Mutating an antibody Fv against bacterial PhnA protein

Target, PhnA protein: MVVKDSNGNQLNDGDSVSVIKDLSPKGAPTIKRGTKVKIRLTDNEEEVEGKVNGSMMVLRVEFLKKL

Starting Fv (H: marks heavy-chain and L: light-chain residues, each numbered sequentially): VH: QVQLVQSGAEVKKPGASVKVSCETSGYKITSAVMSWVRQAPGHGLEWMGWINPKLGKTNYAQKLQGRVTMTTDTSTSTAYMELRSLRSDDTAVYYCARAAQDSGTMYYWGQGTLVTVSS VL: DIQMTQSPSSVSASVGDRVTITCRASQGISDFLAWFQHKPGKAPKLLIYAADILESGVPSRFSGSGSGTDFTLTISSLQPEDFATYYCQQDYNDSHTFGQGTRLEIK

Predicted complex (target, then binder):
């Protein structure tokens, strides 16, 4: 399984990404464009996990850019 | 693959309650938001609310406040929507929809559950 | 709540036609807008999210555009299977309001 960012670049555990647009998670504060997140992979190639604003958050890879 | 399988059709009398289940597979139920949407005959889609099980939070449409409860059971990977004090205008097809945790986008939908409320 | 108003309420068109459906929000919602296709007896199907991102498996004849308050769904070459009702939906805040729907009938 290969997980890719919004530009098609491969993502791996421990990579840093930047959020490419504002996101509106339900029941949590807005994630602003440019927010940096250290990620880990999941079992789903469309999603990664990372700590955002103090909480672990599942993020869609099409909204992420590998730094 | 993500799948959402809902409980079967129900017929209820006014004043009763209904609890629709949505059994999930192909993901951890805590990794997403579960939204509920209904459509009455001859009407459009109406958002009912969501539950975010990771954060332990819900938000319900104002029209349904006080009559709706949304829950999840992580041990059975099942979401529930209970609507109380049913009226005839609650007759609708009820859908569960798995929404992304970071945005609320509804990527996957259950097959729908017809609830008929009649005297 | 943010109201979403679709236009037109219905449209009748021929196979091969270009069809445009619009959606207007009662306040700015940035790009937090999705489009759904809904056929009788079936669950709604996500077509477009974040105003212009095509969902996986959706034919490329579908496209979305817009930001702020005004949004457009376009079908560039109508196919027989595109007969359906189309809904826009905002997810800008914790409330997920749908538009009233646009019924597309194919001649």
């Amino acid at each position: 399984m290969v997980v890719k960012d919004s530009n098609g670049n491969q993502l791996n555990d421990g990579d840093s990404v930047s959020v490419i647009k504002d996101l509106s998670p339900k029941g949590a504060p807005t994630i602003k464009r440019g927010t940096k997140v250290k990620i880990r992979l999941t079992d789903n190639e469309e999603e990664v996990e990372g700590k955002v604003n103090g909480s672990m958050m599942v993020l869609r890879v099409e909204f992420l850019k590998k730094l | 693959q993500v799948q959402l399988v809902q409980s079967g059709a129900e017929v209820k009398k006014p004043g009763a309650s209904v609890k629709v289940s949505c059994e999930t597979s192909g993901y951890k139920i805590t990794s997403a938001v579960m939204s509920w949407v209904r459509q009455a005959p001859g009407h459009g889609l109406e958002w009912m609310g969501w539950i975010n099980p990771k954060l332990g939070k819900t938000n319900y449409a104002q029209k349904l406040q006080g009559r709706v409860t949304m829950t999840t059971d992580t041990s059975t990977s099942t979401a529930y929507m209970e609507l109380r004090s049913l009226r005839s205008d609650d007759t609708a097809v009820y859908y569960c929809a798995r929404a992304a945790q970071d945005s609320g986008t509804m990527y996957y939908w259950g097959q729908g559950t017809l609830v008929t409320v009649s005297s | 709540d943010i109201q979403m108003t679709q236009s037109p309420s219905s449209v009748s068109a021929s196979v091969g036609d270009r069809v445009t459906i619009t959606c207007r929000a009662s306040q700015g919602i940035s790009d937090f807008l999705a489009w759904f296709q809904h056929k009788p007896g079936k669950a709604p199907k996500l077509l477009i999210y974040a105003a212009d991102i095509l969902e996986s498996g959706v034919p490329s004849r579908f496209s979305g555009s817009g930001s702020g308050t005004d949004f457009t769904l376009t079908i560039s070459s109508l196919q027989p299977e595109d007969f359906a009702t189309y809904y826009c939906q905002q997810d800008y805040n914790d409330s997920h309001t749908f538009g009233q729907g646009t019924r597309l009938e194919i001649k």

All structures and effects here are computational predictions, with no experimental confirmation.

1. L:Y49W replaces a framework tyrosine that hydrogen-bonds to target Glu62 and rests against Glu62 and Phe63. The predicted binding call is a large loss, so the starting Fv remains the working design. The variant cannot be placed reliably on the target; the indole may be too bulky here.

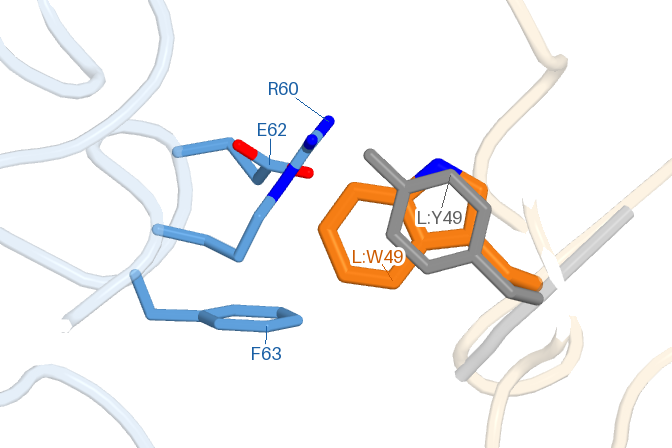
L:Y49W overlaid on the earlier pose near target Arg60, Glu62 and Phe63, with the old side chain gray, the new one orange and the target blue. These views use one predicted model apiece and draw its polar contacts as dashes; the text goes by what most predictions agree on, which may be fewer bonds.

2. H:S31R comes with L:Y92K. The serine only grazes target Val58, and the tyrosine's backbone hydrogen-bonds to target Ser24. Once both are introduced, the modelled interaction strengthens, and they enter the working design. H:Arg31 forms a salt bridge with target Glu49, lies against Met56 and makes a backbone hydrogen bond with Val58, while L:Lys92 makes little contact. The new charge pair plausibly outweighs repulsion from nearby target Arg40, though this variant cannot separate the mutations.

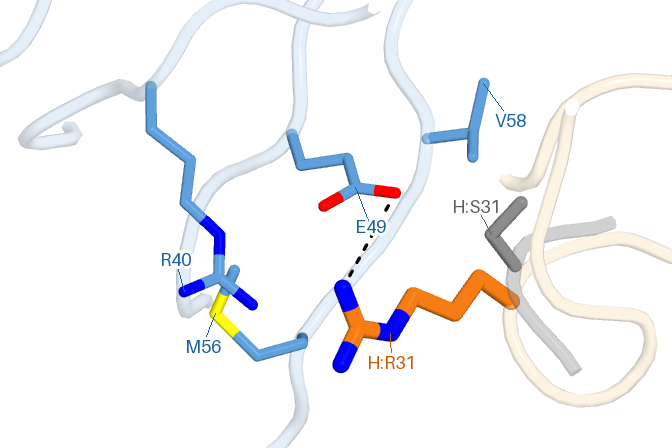
H:S31R with target Arg40, Glu49, Met56 and Val58, the old binder overlaid on the new pose.

3. H:S103T adds a methyl group to a CDR-H3 serine that brushes target Ser24 and Lys26. The mutation is predicted to favor binding and is kept. H:Thr103 meets target Phe63, and its backbone hydrogen-bonds to Lys26. Elsewhere, H:Arg31 gains a salt bridge with target Asp43 but loses its backbone bond to Val58. The methyl probably helps fill space beside the aromatic ring.

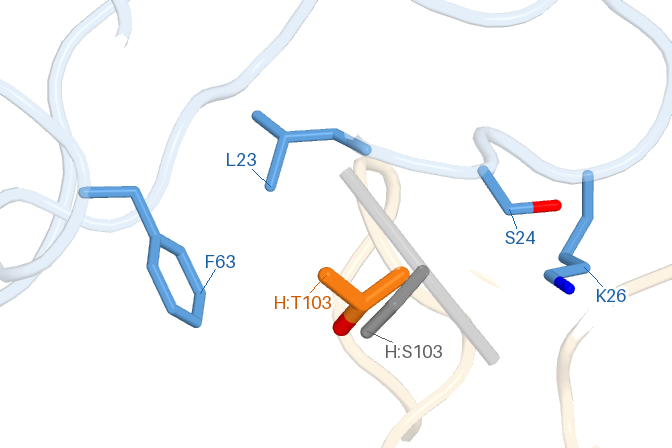
H:S103T with target Leu23, Ser24, Lys26 and Phe63.

4. H:W50Y and H:Y107Q change two aromatics. The tryptophan lies against target Lys26 and Gly27, while the tyrosine leans on target Arg60 and hydrogen-bonds to Arg60 and Glu62. The computed call is a large loss, and neither is kept. H:Tyr50 still reaches both its neighbors, but H:Gln107 hardly meets target Arg60. Reduced aromatic surface is a likely cause, at either site or both.

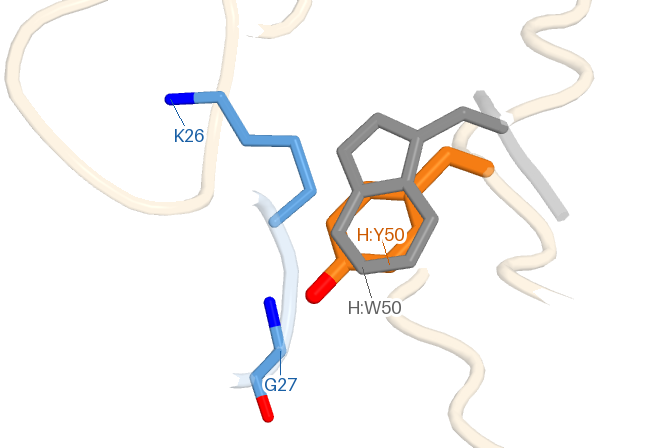
H:W50Y with target Lys26 and Gly27.

5. H:D102E is paired with L:A50N. The aspartate nestles among target Leu23, Leu59 and Arg60, hydrogen-bonding to the backbones of Ser24 and Arg60; the alanine skims target Lys21 and Phe63. With both in place, the predicted interaction weakens sharply, and the pair is dropped. H:Glu102 retains the old contacts and both new residues touch target Phe63, but H:Ala100 loses target Arg60 and L:Ile53 loses Phe63. The larger side chains may push their neighbors off the surface.

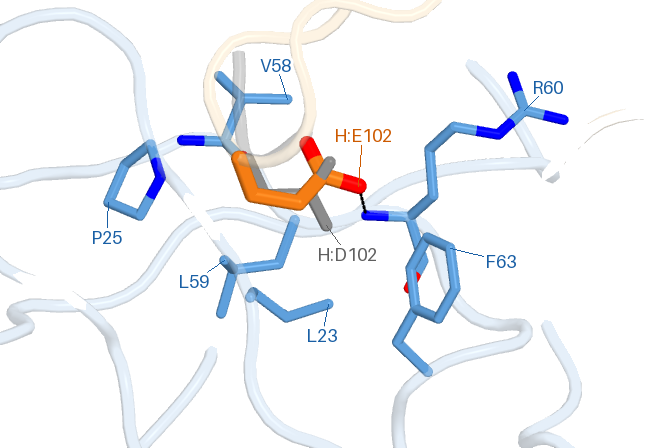
H:D102E with target Leu23, Leu59, Arg60 and Phe63.

6. L:N93D puts a charge on a CDR-L3 residue whose backbone hydrogen-bonds to target Lys26. It disfavors binding in the model, so the asparagine stays. The backbone bond survives, and the contacts do not explain the loss.

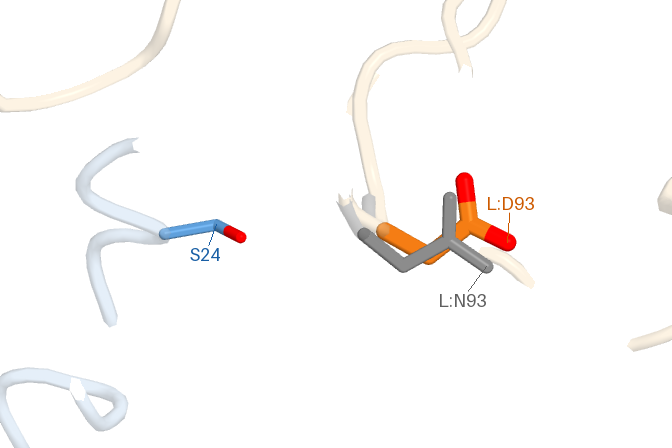
L:N93D with target Ser24.

7. H:Y107F removes the hydroxyl from the tyrosine that hydrogen-bonds to target Arg60 and Glu62. The predicted call is a gain, and the working design takes it. The hydrogen bonds disappear, but the ring still lies against target Arg60. Ring contact seems to be what counts, and the hydroxyl's bonds may not have repaid the cost of taking it out of water.

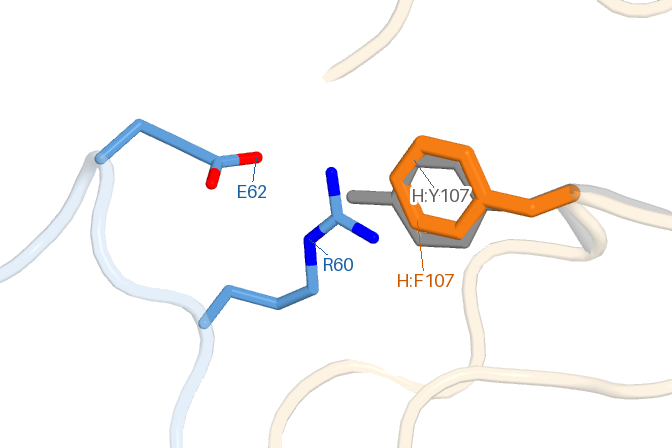
H:Y107F with target Arg60 and Glu62.

8. L:D94E lengthens an acid that hydrogen-bonds to the backbone of target Gly27. After the swap, the computed interaction is essentially unaltered, and the aspartate stays. Glutamate makes the same bond, suggesting room for either length.

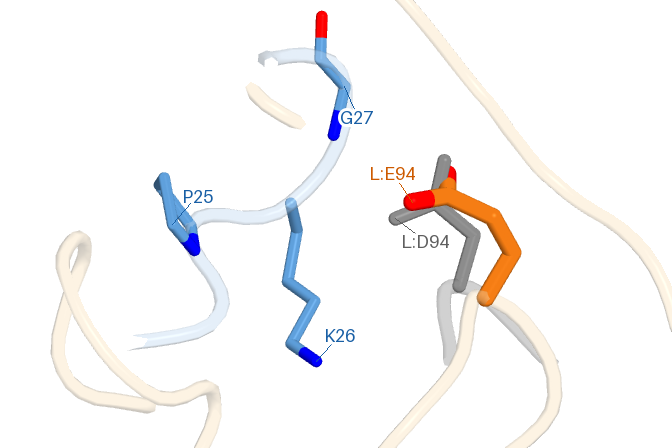
L:D94E with target Pro25, Lys26 and Gly27.

9. H:G104I places a branched side chain on a CDR-H3 glycine just within reach of target Lys26. It is predicted to disfavor binding strongly and is discarded. No dependable bound structure emerges. The loop may lack room for isoleucine, or need a backbone shape that glycine adopts more easily.

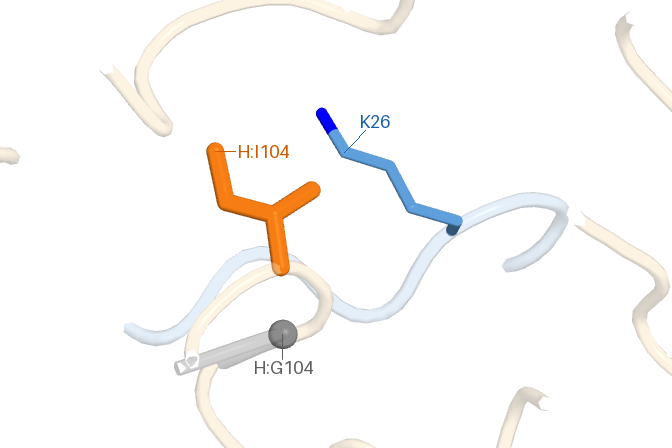
H:G104I with target Lys26.

10. L:I53L, L:D91L and L:H96L arrive together. The isoleucine contacts target Phe63, the aspartate's backbone hydrogen-bonds to target Lys26, and the histidine both touches and hydrogen-bonds to that lysine. The modelled call is a gain, and all three carry forward. The leucines preserve these contacts except for the histidine's hydrogen bond, while H:Val33 and H:Thr103 lose contacts with target Lys26. Nonpolar surroundings may suit the lysine's hydrocarbon stem, but no single mutation can be credited.

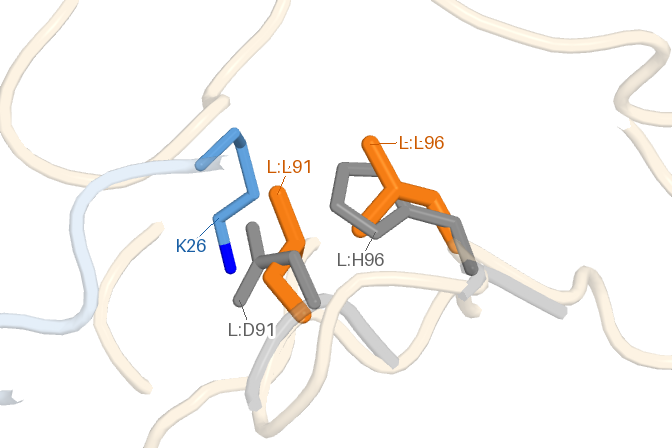
L:D91L and L:H96L with target Lys26.

11. L:A50E replaces an alanine that now sits against target Phe63. With glutamate introduced, the predicted interaction holds about level, so the alanine remains. L:Glu50 keeps that contact and adds a salt bridge to target Lys21. That lysine already pairs with L:Asp31, so another acid may add little.

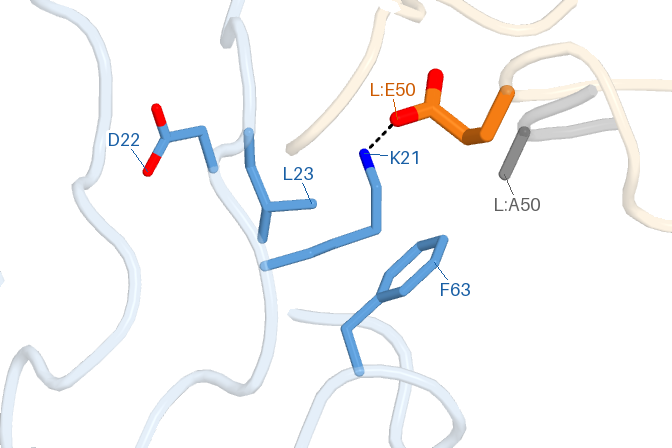
L:A50E with target Lys21, Asp22, Leu23 and Phe63.

12. H:Y108F is combined with L:D94E. The tyrosine hydrogen-bonds to target Glu46, and the aspartate to the backbone of target Gly27. The pair has a roughly neutral influence on computed binding and is not adopted. L:Glu94 again keeps its bond, while H:Phe108 has no lasting contact, so the bond to target Glu46 looks dispensable.

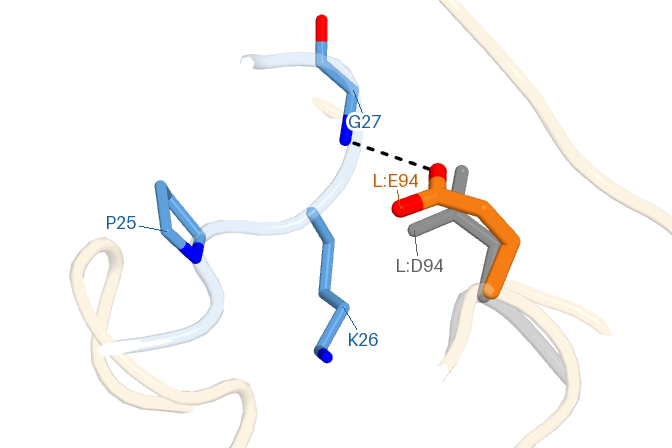
L:D94E beside target Pro25, Lys26 and Gly27.

13. H:L55Y and H:R98H alter a leucine touching target Gly27 and an arginine salt-bridged to target Glu47. The predicted call is no real change, and the working design stands. H:Tyr55 reaches target Ala28 and Met57, while H:His98 loses steady contact. Either the new packing offsets the lost bridge or neither matters much.

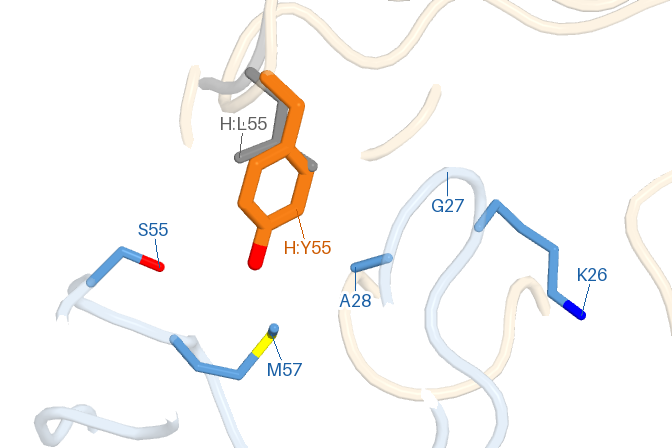
H:L55Y with target Gly27, Ala28 and Met57.

14. H:K57G strips away a CDR-H2 side chain that touches target Gly27 and hydrogen-bonds to its backbone. Without it, the modelled interaction persists much as before, and the mutation is not kept. Both H:Gly57 and H:Leu55 come away from target Gly27, which suggests that these contacts contribute little.

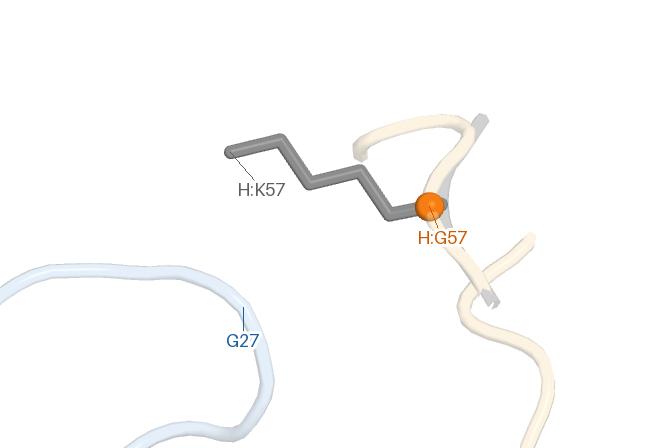
H:K57G with target Gly27.

15. H:L55D turns the leucine beside target Gly27 into an acid. Its expected influence on binding is about neutral, so the leucine stays. H:Asp55 finds no stable partner, and H:Asn52 loses its bond to the backbone of target Lys26. A new bond from H:Lys54 to the backbone of target Met56 may compensate.

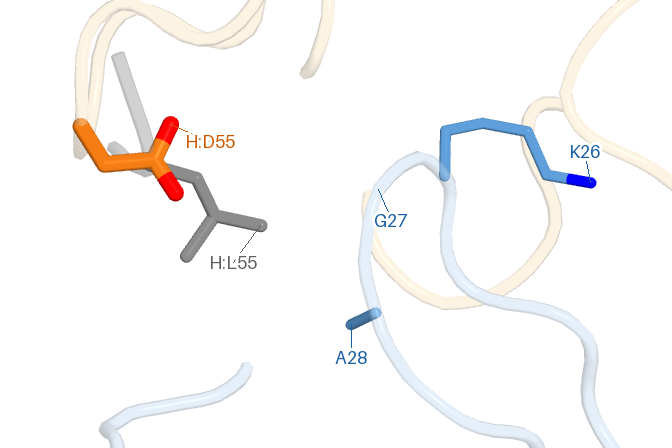
H:L55D with target Lys26, Gly27 and Ala28.

16. L:K92Y restores the original tyrosine where the lysine's backbone now hydrogen-bonds to target Ser24. The computed call is no appreciable change, and the lysine remains. Tyrosine makes the same bond, as expected for a main-chain contact. This points to H:S31R as the likely source of the gain in variant 2.

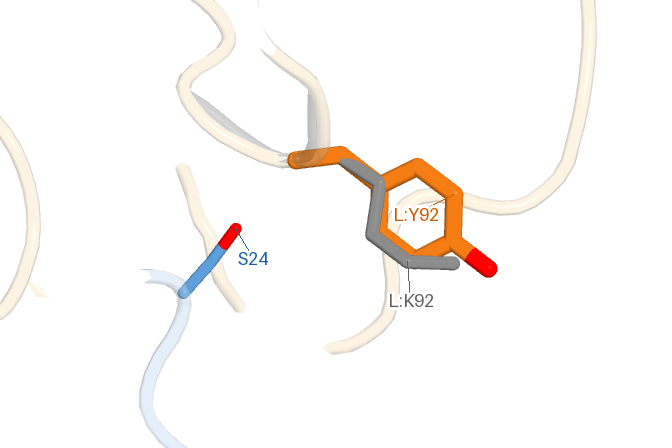
L:K92Y with target Ser24.

17. H:D102N neutralizes the aspartate lodged among target Leu23, Leu59 and Arg60. Once the amide is introduced, the predicted interaction weakens, and the aspartate is retained. H:Asn102 keeps both leucine contacts and the backbone bond to target Ser24, but neither touches Arg60 nor bonds to its backbone. A carboxylate is probably the better hydrogen-bond acceptor here, especially beside a positive residue.

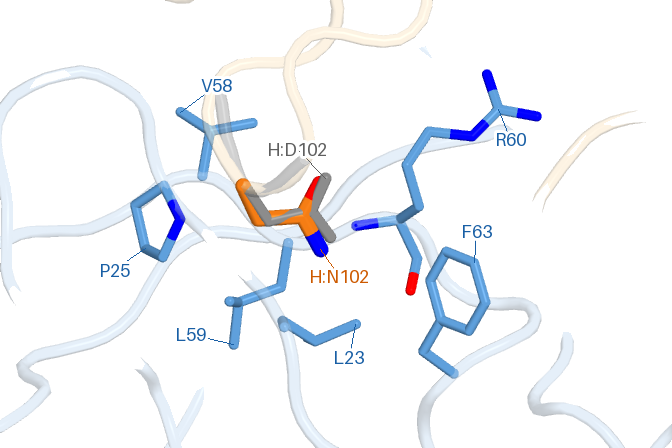
H:D102N with target Leu23, Leu59, Arg60 and Phe63.

18. L:Y49N shrinks the tyrosine that lies against target Glu62 and Phe63 and hydrogen-bonds to Glu62. The mutation is close to neutral for predicted binding and is left out. L:Asn49 gives up the packing but keeps the hydrogen bond. Taken with variant 1, this suggests the site tolerates lost bulk better than added bulk.

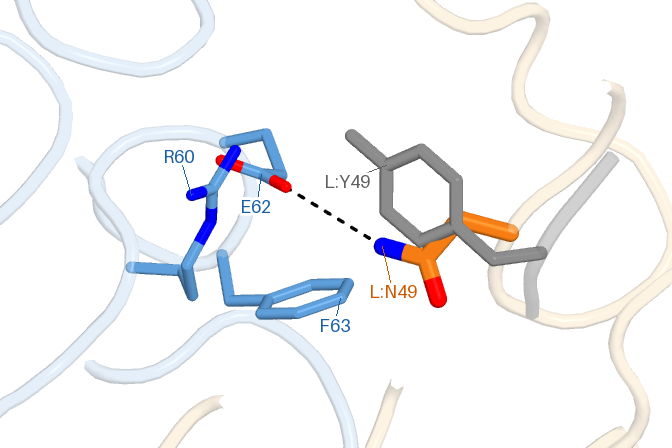
L:Y49N with target Arg60, Glu62 and Phe63.

The best design carries H:S31R, H:S103T, H:Y107F, L:I53L, L:D91L, L:Y92K and L:H96L, and is predicted to bind far better than the starting Fv.

Its sequence: VH: QVQLVQSGAEVKKPGASVKVSCETSGYKITRAVMSWVRQAPGHGLEWMGWINPKLGKTNYAQKLQGRVTMTTDTSTSTAYMELRSLRSDDTAVYYCARAAQDTGTMFYWGQGTLVTVSS VL: DIQMTQSPSSVSASVGDRVTITCRASQGISDFLAWFQHKPGKAPKLLIYAADLLESGVPSRFSGSGSGTDFTLTISSLQPEDFATYYCQQLKNDSLTFGQGTRLEIK

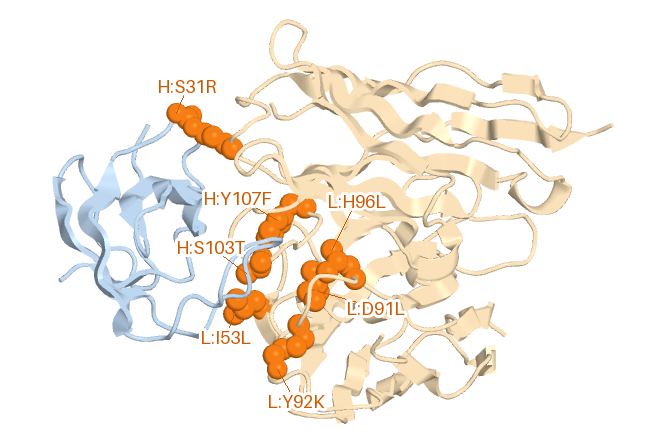
The final complex, with the target pale blue, the binder pale orange and the mutated side chains as orange spheres.

The predictions favor a binder built around a closely fitted CDR-H3. That means a short acid, H:Asp102, at the backbone of target Arg60; a nonpolar ring, H:Phe107, against the same arginine; and a small branched residue, H:Thr103, beside target Phe63. They also favor a long cation, H:Arg31, reaching target Asp43 and Glu49. The light-chain leucines are favored as a set, with L:Leu91 and L:Leu96 at target Lys26 and L:Leu53 at Phe63.

The modelled losses argue against tryptophan in place of L:Tyr49, bulk at H:Gly104, aspartate in place of L:Asn93 and an amide in place of H:Asp102. The pairs H:W50Y with H:Y107Q and H:D102E with L:A50N are also best avoided. H:Leu55, H:Lys57, L:Lys92 and L:Asp94 tolerate the replacements tried, and an extra salt bridge or hydrogen bond does not by itself guarantee better predicted binding.